# A nanobody at the surface of a phage protein

The target is a phage protein, possibly one domain of a longer chain. Its site combines a helical face rich in positive charge (R57, K60, K61, R64, K65 and R68) with a strand running from D73 to D80, and includes residues at the N-terminus.

Target sequence: MALTKINVEIFVEMYDCECCGAYDTVSVTDDKGNDWYYDGHFGGTNCPFPIKTYSIRETKKNARKWYRENGFDAKISVSDKRM

Starting nanobody sequence: QVQLQESGGGLVQAGGSLRLSCATSTHLSSDEAMAWFRQAPGKEREFVAVLDIGDGSTDYANSVKNRFTISRDNAKNTVYLQMNSLKPEDTAVYYCAAETYVYDGGTSEYDWNWGQGTQVTVSS

Modelled complex:
């Protein structure tokens, strides 16, 4: 199946809530208007592929697989502000 | 910048086997992957197989699953595509691809770098 190029941005951030402790959030956006979010505080996500905040490599691999299965050849940018 | 050279293509009868090789000019990091794509005449390039350098995991297009195997020789910076039970529909130019990234101001960009391709022709 032919694949369409798509740009994907993954943005990772850590929030340190005084009452809740530290937790991670991840935002995933792309050229087709998808805008997905992972909330480490409540564990909620609308992202269709697994997000592993402890492994950017695994998250990138999961994203690339999902986009490929959906007809896209993803160019992935990862910004990890926790670093 | 990684440079890729495919080899091992040729003419083979249906049901036969062929092994493609792809040599890379540099060692790939654990954050990167190697893949094979193919392009048949008059068609767009399609995904064939991918190998994750970090954990060795693989994935395949449904059309080649259980017939093709991607593998790697860590000592030689070389990835292989073993193609068994070949069909005329597998006729294509096969491209090796290496995923690389550029780090810029806290952002890592990942994209494929392509070789020149090697022709595989499967006769009936």

Residues are numbered sequentially along each chain, without an antibody numbering scheme. Every structure here, and every gain, loss or tie, comes from computation rather than measurement.

In the starting model, the binder's D52, D55 and D59 in CDR2 and E99 in CDR3 form salt bridges with the helical face. Further along, CDR3 lies beside the target's strand and shares backbone hydrogen bonds with it. Each trial mutates the best design so far and is compared with it.

## 1. Y110F

Y110F is a predicted improvement on the starting design. In CDR3, the binder's Y110 packs against the target's K60 and pairs its backbone with I76. Phenylalanine keeps both interactions, adds packing against V78 and hydrogen-bonds to R64 through its backbone, while the binder's E46 loses a hydrogen bond to the target's M1. Without its hydroxyl, the ring probably suits the nonpolar surface of valine and the lysine stem better. Y110F is carried forward.

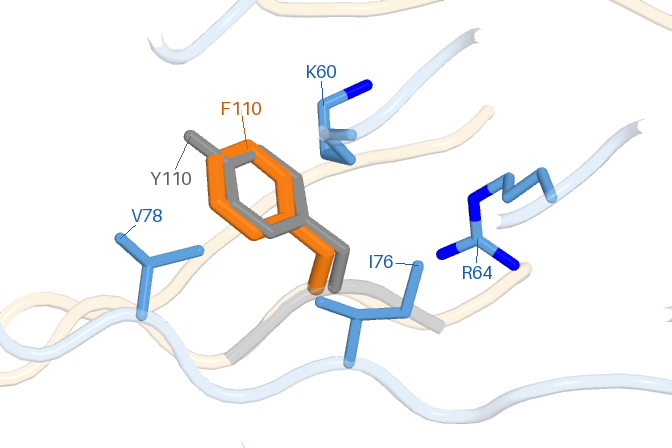
Y110F, with the old side chain in gray, the new one in orange, and the target's K60, R64, I76 and V78 in blue. Throughout, dashed lines are the polar contacts of just the one model drawn; the text counts only contacts that most of the models share.

## 2. D59E

With D59E, the binder is predicted to hold the target far less avidly. The binder's D59, in CDR2, forms salt bridges with the target's K65 and R68, close to the like-charged E69. Glutamate preserves the charge but adds a methylene, and no reliable complex emerges. The carboxylate may need precise placement among these charges. D59 stays.

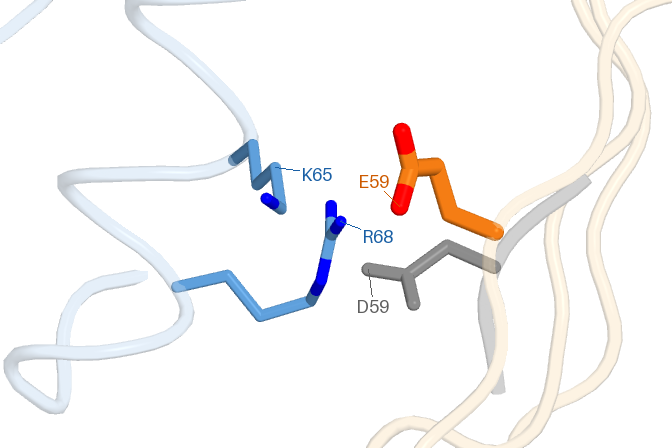
D59E beside the target's K65 and R68.

## 3. E109T

Predicted binding improves greatly after E109T. In the current model, the binder's E109 in CDR3 rests against the target's K75 and forms a salt bridge with it. Threonine gives up that bridge, keeps the packing and gains a hydrogen bond to S77. Its β-branched side chain favors an extended backbone, which may steady CDR3 along the target's strand. E109T is retained.

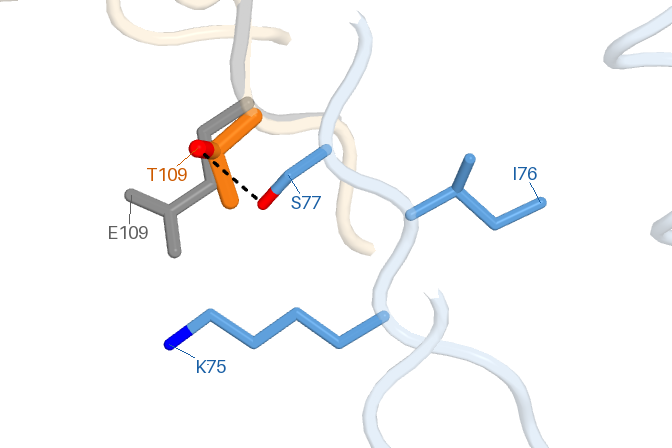
E109T alongside the target's K75, I76 and S77.

## 4. T107S

The thing to know about T107S is that it weakens the modelled interaction. The binder's T107, in CDR3, hydrogen-bonds to the target's S79 and packs against S77. Serine preserves the hydrogen bond but loses the packing, which suggests that threonine's methyl group contributes. T107 stays.

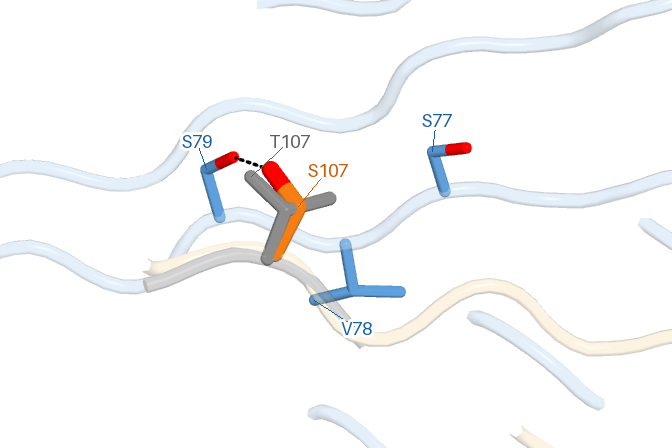
T107S near the target's S77, V78 and S79.

## 5. F110L

In the F110L variant, the predicted association is much weaker than in the best design so far. The binder's F110 lies against the target's K60 and V78, with backbone hydrogen bonds to R64 and I76. With leucine, the binder finds no dependable position. Since tyrosine and phenylalanine both support a complex, a broad, flat ring seems to matter beyond hydrophobicity alone. F110 stays.

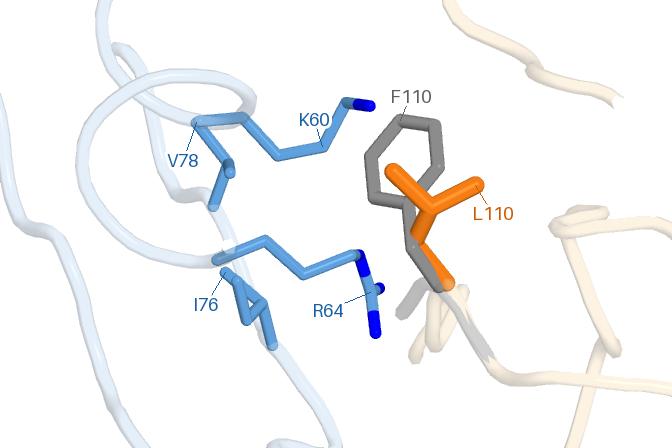
F110L laid onto the earlier design's pose, with the target's K60, R64, I76 and V78.

## 6. T109P

T109P is a large predicted regression from the best design so far. The binder's T109 touches the target's K75 and hydrogen-bonds to S77, whereas the proline variant has no trustworthy placement. Proline removes the hydroxyl and the amide hydrogen and restricts the backbone, plausibly distorting the strand pairing at the binder's neighboring positions 108 and 110. T109 stays.

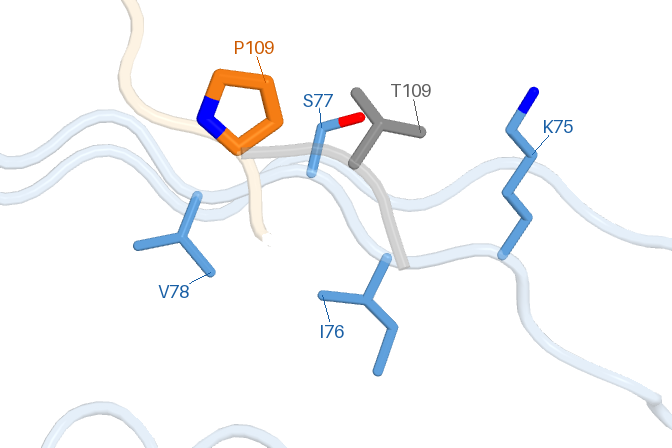
T109P beside the target's strand from K75 to V78.

## 7. D31W/I53W

With D31W/I53W, the binder is expected to bind more avidly. In CDR1, the binder's D31 offers only a backbone hydrogen bond to the target's K60. Tryptophan keeps it and spreads against I56, R57 and V78. Position 53, in CDR2, makes no persistent target contact before or after. Elsewhere, the binder's F37 gains packing against the target's L3, while the binder's D55 stops packing against the target's R57.

The surface covered by W31 is a plausible source of the gain, but neither mutation is tested alone. Both are carried forward.

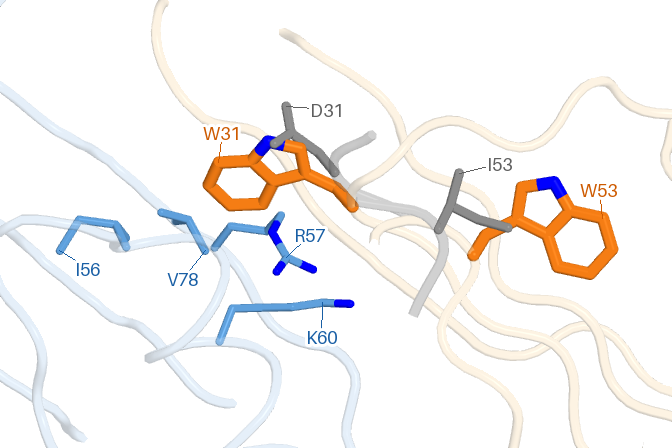
D31W/I53W, shown with the target's I56, R57, K60 and V78.

## 8. D59V

Computed binding deteriorates sharply after D59V. Valine cannot form the salt bridges that the binder's aspartate makes with the target's K65 and R68, and the model settles on no convincing complex. Any relief from repulsion by the target's E69 apparently fails to compensate. D59 stays.

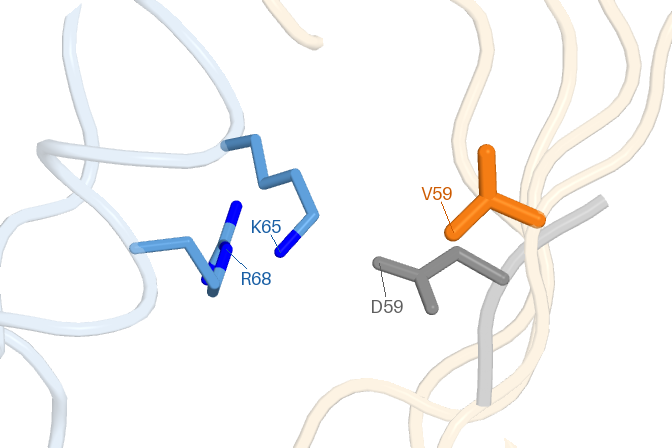
D59V facing the target's K65 and R68.

## 9. T109E

T109E weakens the predicted interaction. This reversal restores the binder's salt bridge to the target's K75, but sacrifices threonine's packing on K75 and its hydrogen bond to S77. In agreement with trial 3, a close fit along the strand appears more valuable here than a flexible charge pair. T109 stays.

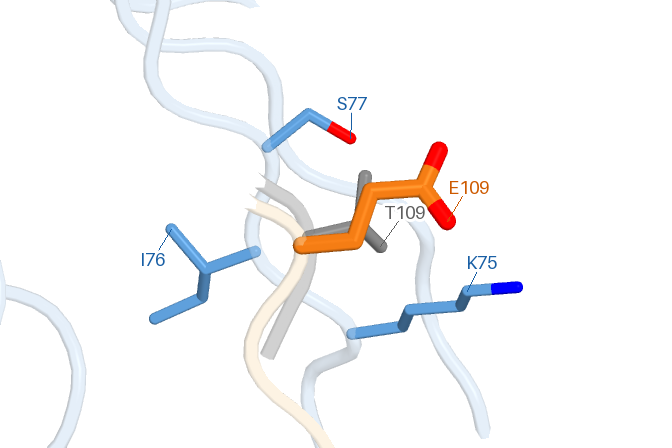
T109E next to the target's K75, I76 and S77.

## 10. D59T

In the D59T variant, modelled binding is far weaker than in the best design so far. Threonine is short and polar, but lacks the charge that pairs with the target's K65 and R68, and no reliable arrangement is found. Together with the glutamate and valine results, this suggests that the binder's position 59 needs both negative charge and short reach. D59 stays.

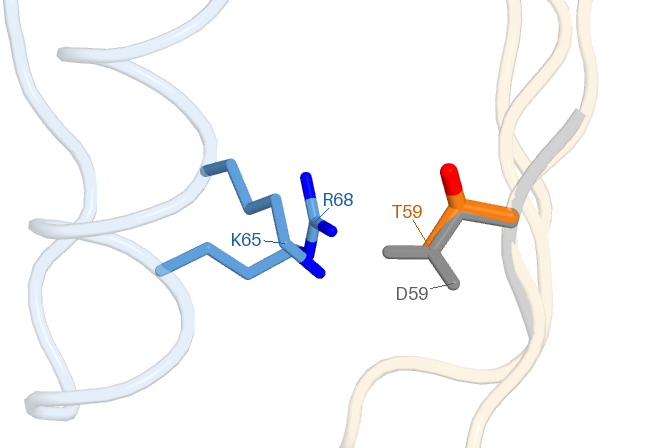
D59T laid onto the earlier design's pose, with the target's K65 and R68.

## 11. D55Y/F110H

D55Y/F110H marks a steep predicted decline from the best design so far. The first mutation removes the CDR2 carboxylate that bridges the target's R57 and K61. The second places a smaller, more polar ring where the binder's F110 meets the target's K60 and V78. The complex becomes uncertain, and this trial cannot apportion the damage. Neither mutation is kept.

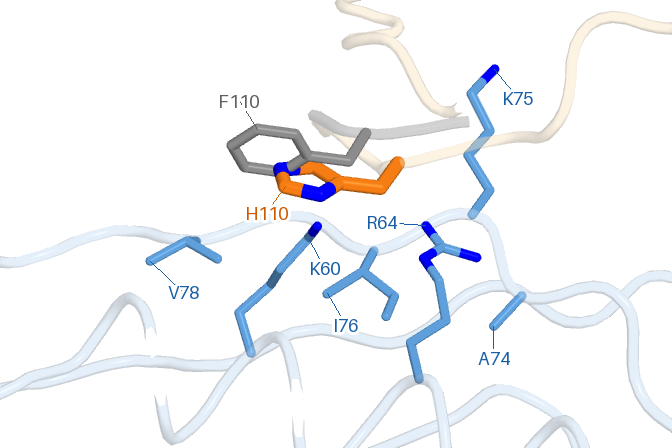
F110H laid onto the earlier design's pose, among the target's K60, R64, I76 and V78.

## 12. D111Q

With D111Q, the binder is predicted to engage the target more tightly. The binder's D111, in CDR3, packs against the target's K75 and forms a salt bridge with K5, but also sits near the negative D73. Glutamine keeps the packing and drops both charge interactions. New packing appears between the binder's F37, W112 and W114 and the target's R68, D73 and L3, respectively. Removing the repulsion may let this region settle closer. D111Q is carried forward.

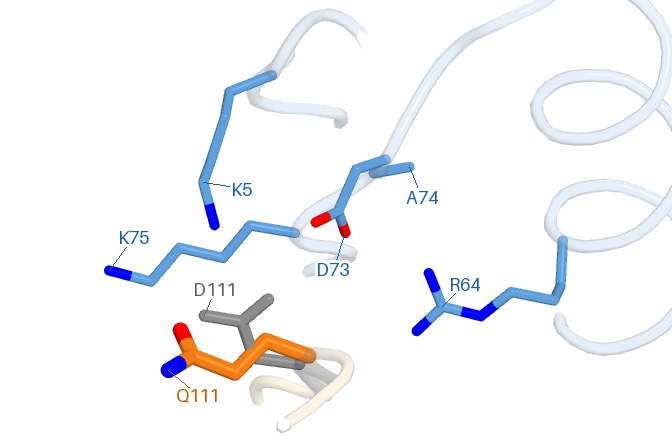
D111Q with the target's K5, R64, D73, A74 and K75.

## 13. E32D

Predicted binding falls steeply after E32D. The binder's E32, in CDR1, only grazes the target's K60, yet shortening it leaves no credible complex. The contacts do not explain so large an effect, although a role in shaping the loop is possible. E32 stays.

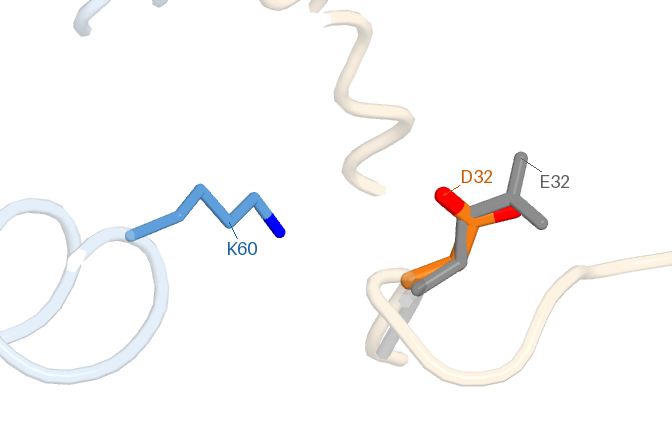
E32D laid onto the earlier design's pose, near the target's K60.

## 14. S108G/Q111L

S108G/Q111L greatly weakens the computed interaction. Both CDR3 positions keep their contacts: 108 still pairs its backbone with the target's V78, and 111 still packs against K75. The losses lie elsewhere, as the binder's Q39 gives up its hydrogen bond and packing with the target's M1, and the binder's T107 stops packing against the target's S77. Glycine may loosen the loop, or leucine may suit these polar surroundings poorly, but the effects are not separated. Neither mutation is kept.

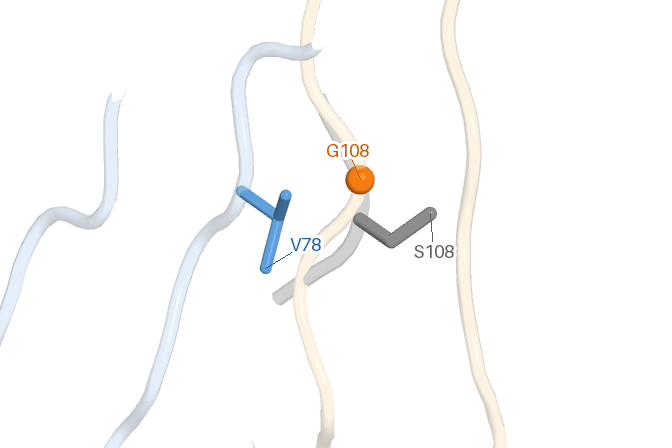
S108G beside the target's V78.

## 15. D55W/E99Y

In the D55W/E99Y variant, the predicted association is much weaker than in the best design so far. The binder's D55 pairs with the target's R57 and K61, while its E99 pairs with K60 and R64 and also packs against R64. With bulky, neutral rings at both positions, no dependable complex forms in the model. Lost charge complementarity is a likely cause, though neither mutation can be singled out. Both are discarded.

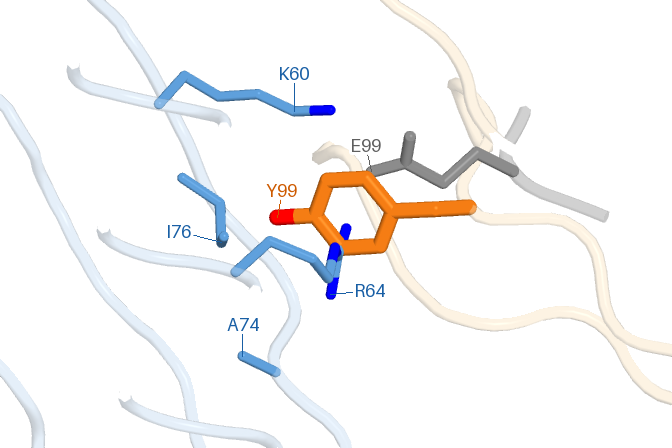
E99Y laid onto the earlier design's pose, with the target's K60, R64, A74 and I76.

## 16. D55Y

D55Y is a large predicted setback relative to the best design so far. Tyrosine cannot reproduce the salt bridges to the target's R57 and K61, and the binder's placement becomes unreliable. Lost charge, added bulk or both may be responsible. This mutation could by itself account for trial 11, leaving the effect of F110H unknown. D55 stays.

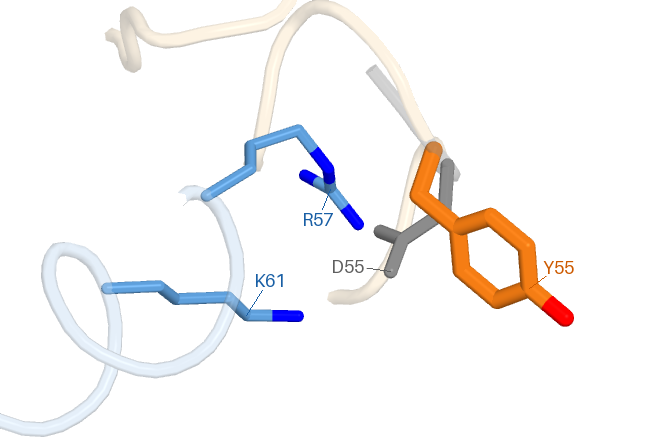
D55Y laid onto the earlier design's pose, facing the target's R57 and K61.

## 17. G106N/S108Q

With G106N/S108Q, the binder is expected to bind about as well as before. In CDR3, G106 only brushes the target's V78, S79 and D80, whereas asparagine hydrogen-bonds to K81. Position 108 keeps its backbone pairing with the target's V78, but the binder's F110 loses its packing against that valine. The gain and loss may offset each other. The pair is not adopted.

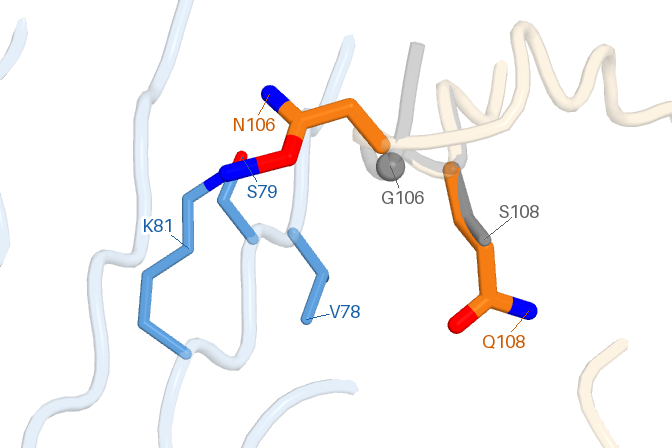
G106N/S108Q alongside the target's V78, S79 and K81.

## The resulting design

The best design overall is that of trial 12, carrying D31W/I53W/E109T/Y110F/D111Q. It is predicted to bind far better than the starting nanobody, and its interface is modelled with confidence.

Final nanobody sequence: QVQLQESGGGLVQAGGSLRLSCATSTHLSSWEAMAWFRQAPGKEREFVAVLDWGDGSTDYANSVKNRFTISRDNAKNTVYLQMNSLKPEDTAVYYCAAETYVYDGGTSTFQWNWGQGTQVTVSS

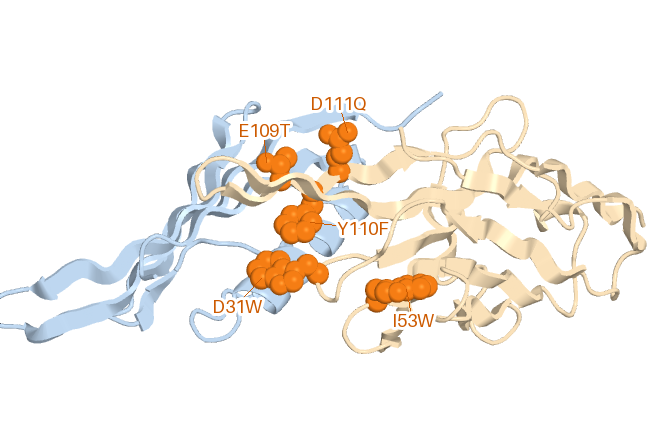
The whole final complex, with the target in pale blue, the binder in pale orange and the side chains that differ from the start as orange spheres.

## What this target wants from a binder

Against the helical face, the predictions favor well-placed carboxylates: the binder's D55 for the target's R57 and K61, and its D59 for K65 and R68. The binder's D52 and E99 complete this network, though neither is tested alone.

Along the target's strand, they favor an extended CDR3 with backbone pairing at binder positions 108 and 110, threonines at 107 and 109, and a neutral glutamine at 111 near the target's D73. Between helix and strand, the preferred side chain is phenylalanine at binder position 110. The binder's W31 covers neighboring surface, with its benefit seen only alongside W53.

The predictions argue against lengthening or neutralizing the binder's D59, putting an aromatic ring at 55, proline at 109 or leucine at 110, shortening E32, and combining glycine at 108 with leucine at 111. Negative charge is favored where it meets the helical face, but at binder positions 109 and 111 the modelled interface does better with neutral polar side chains, even at the cost of a salt bridge.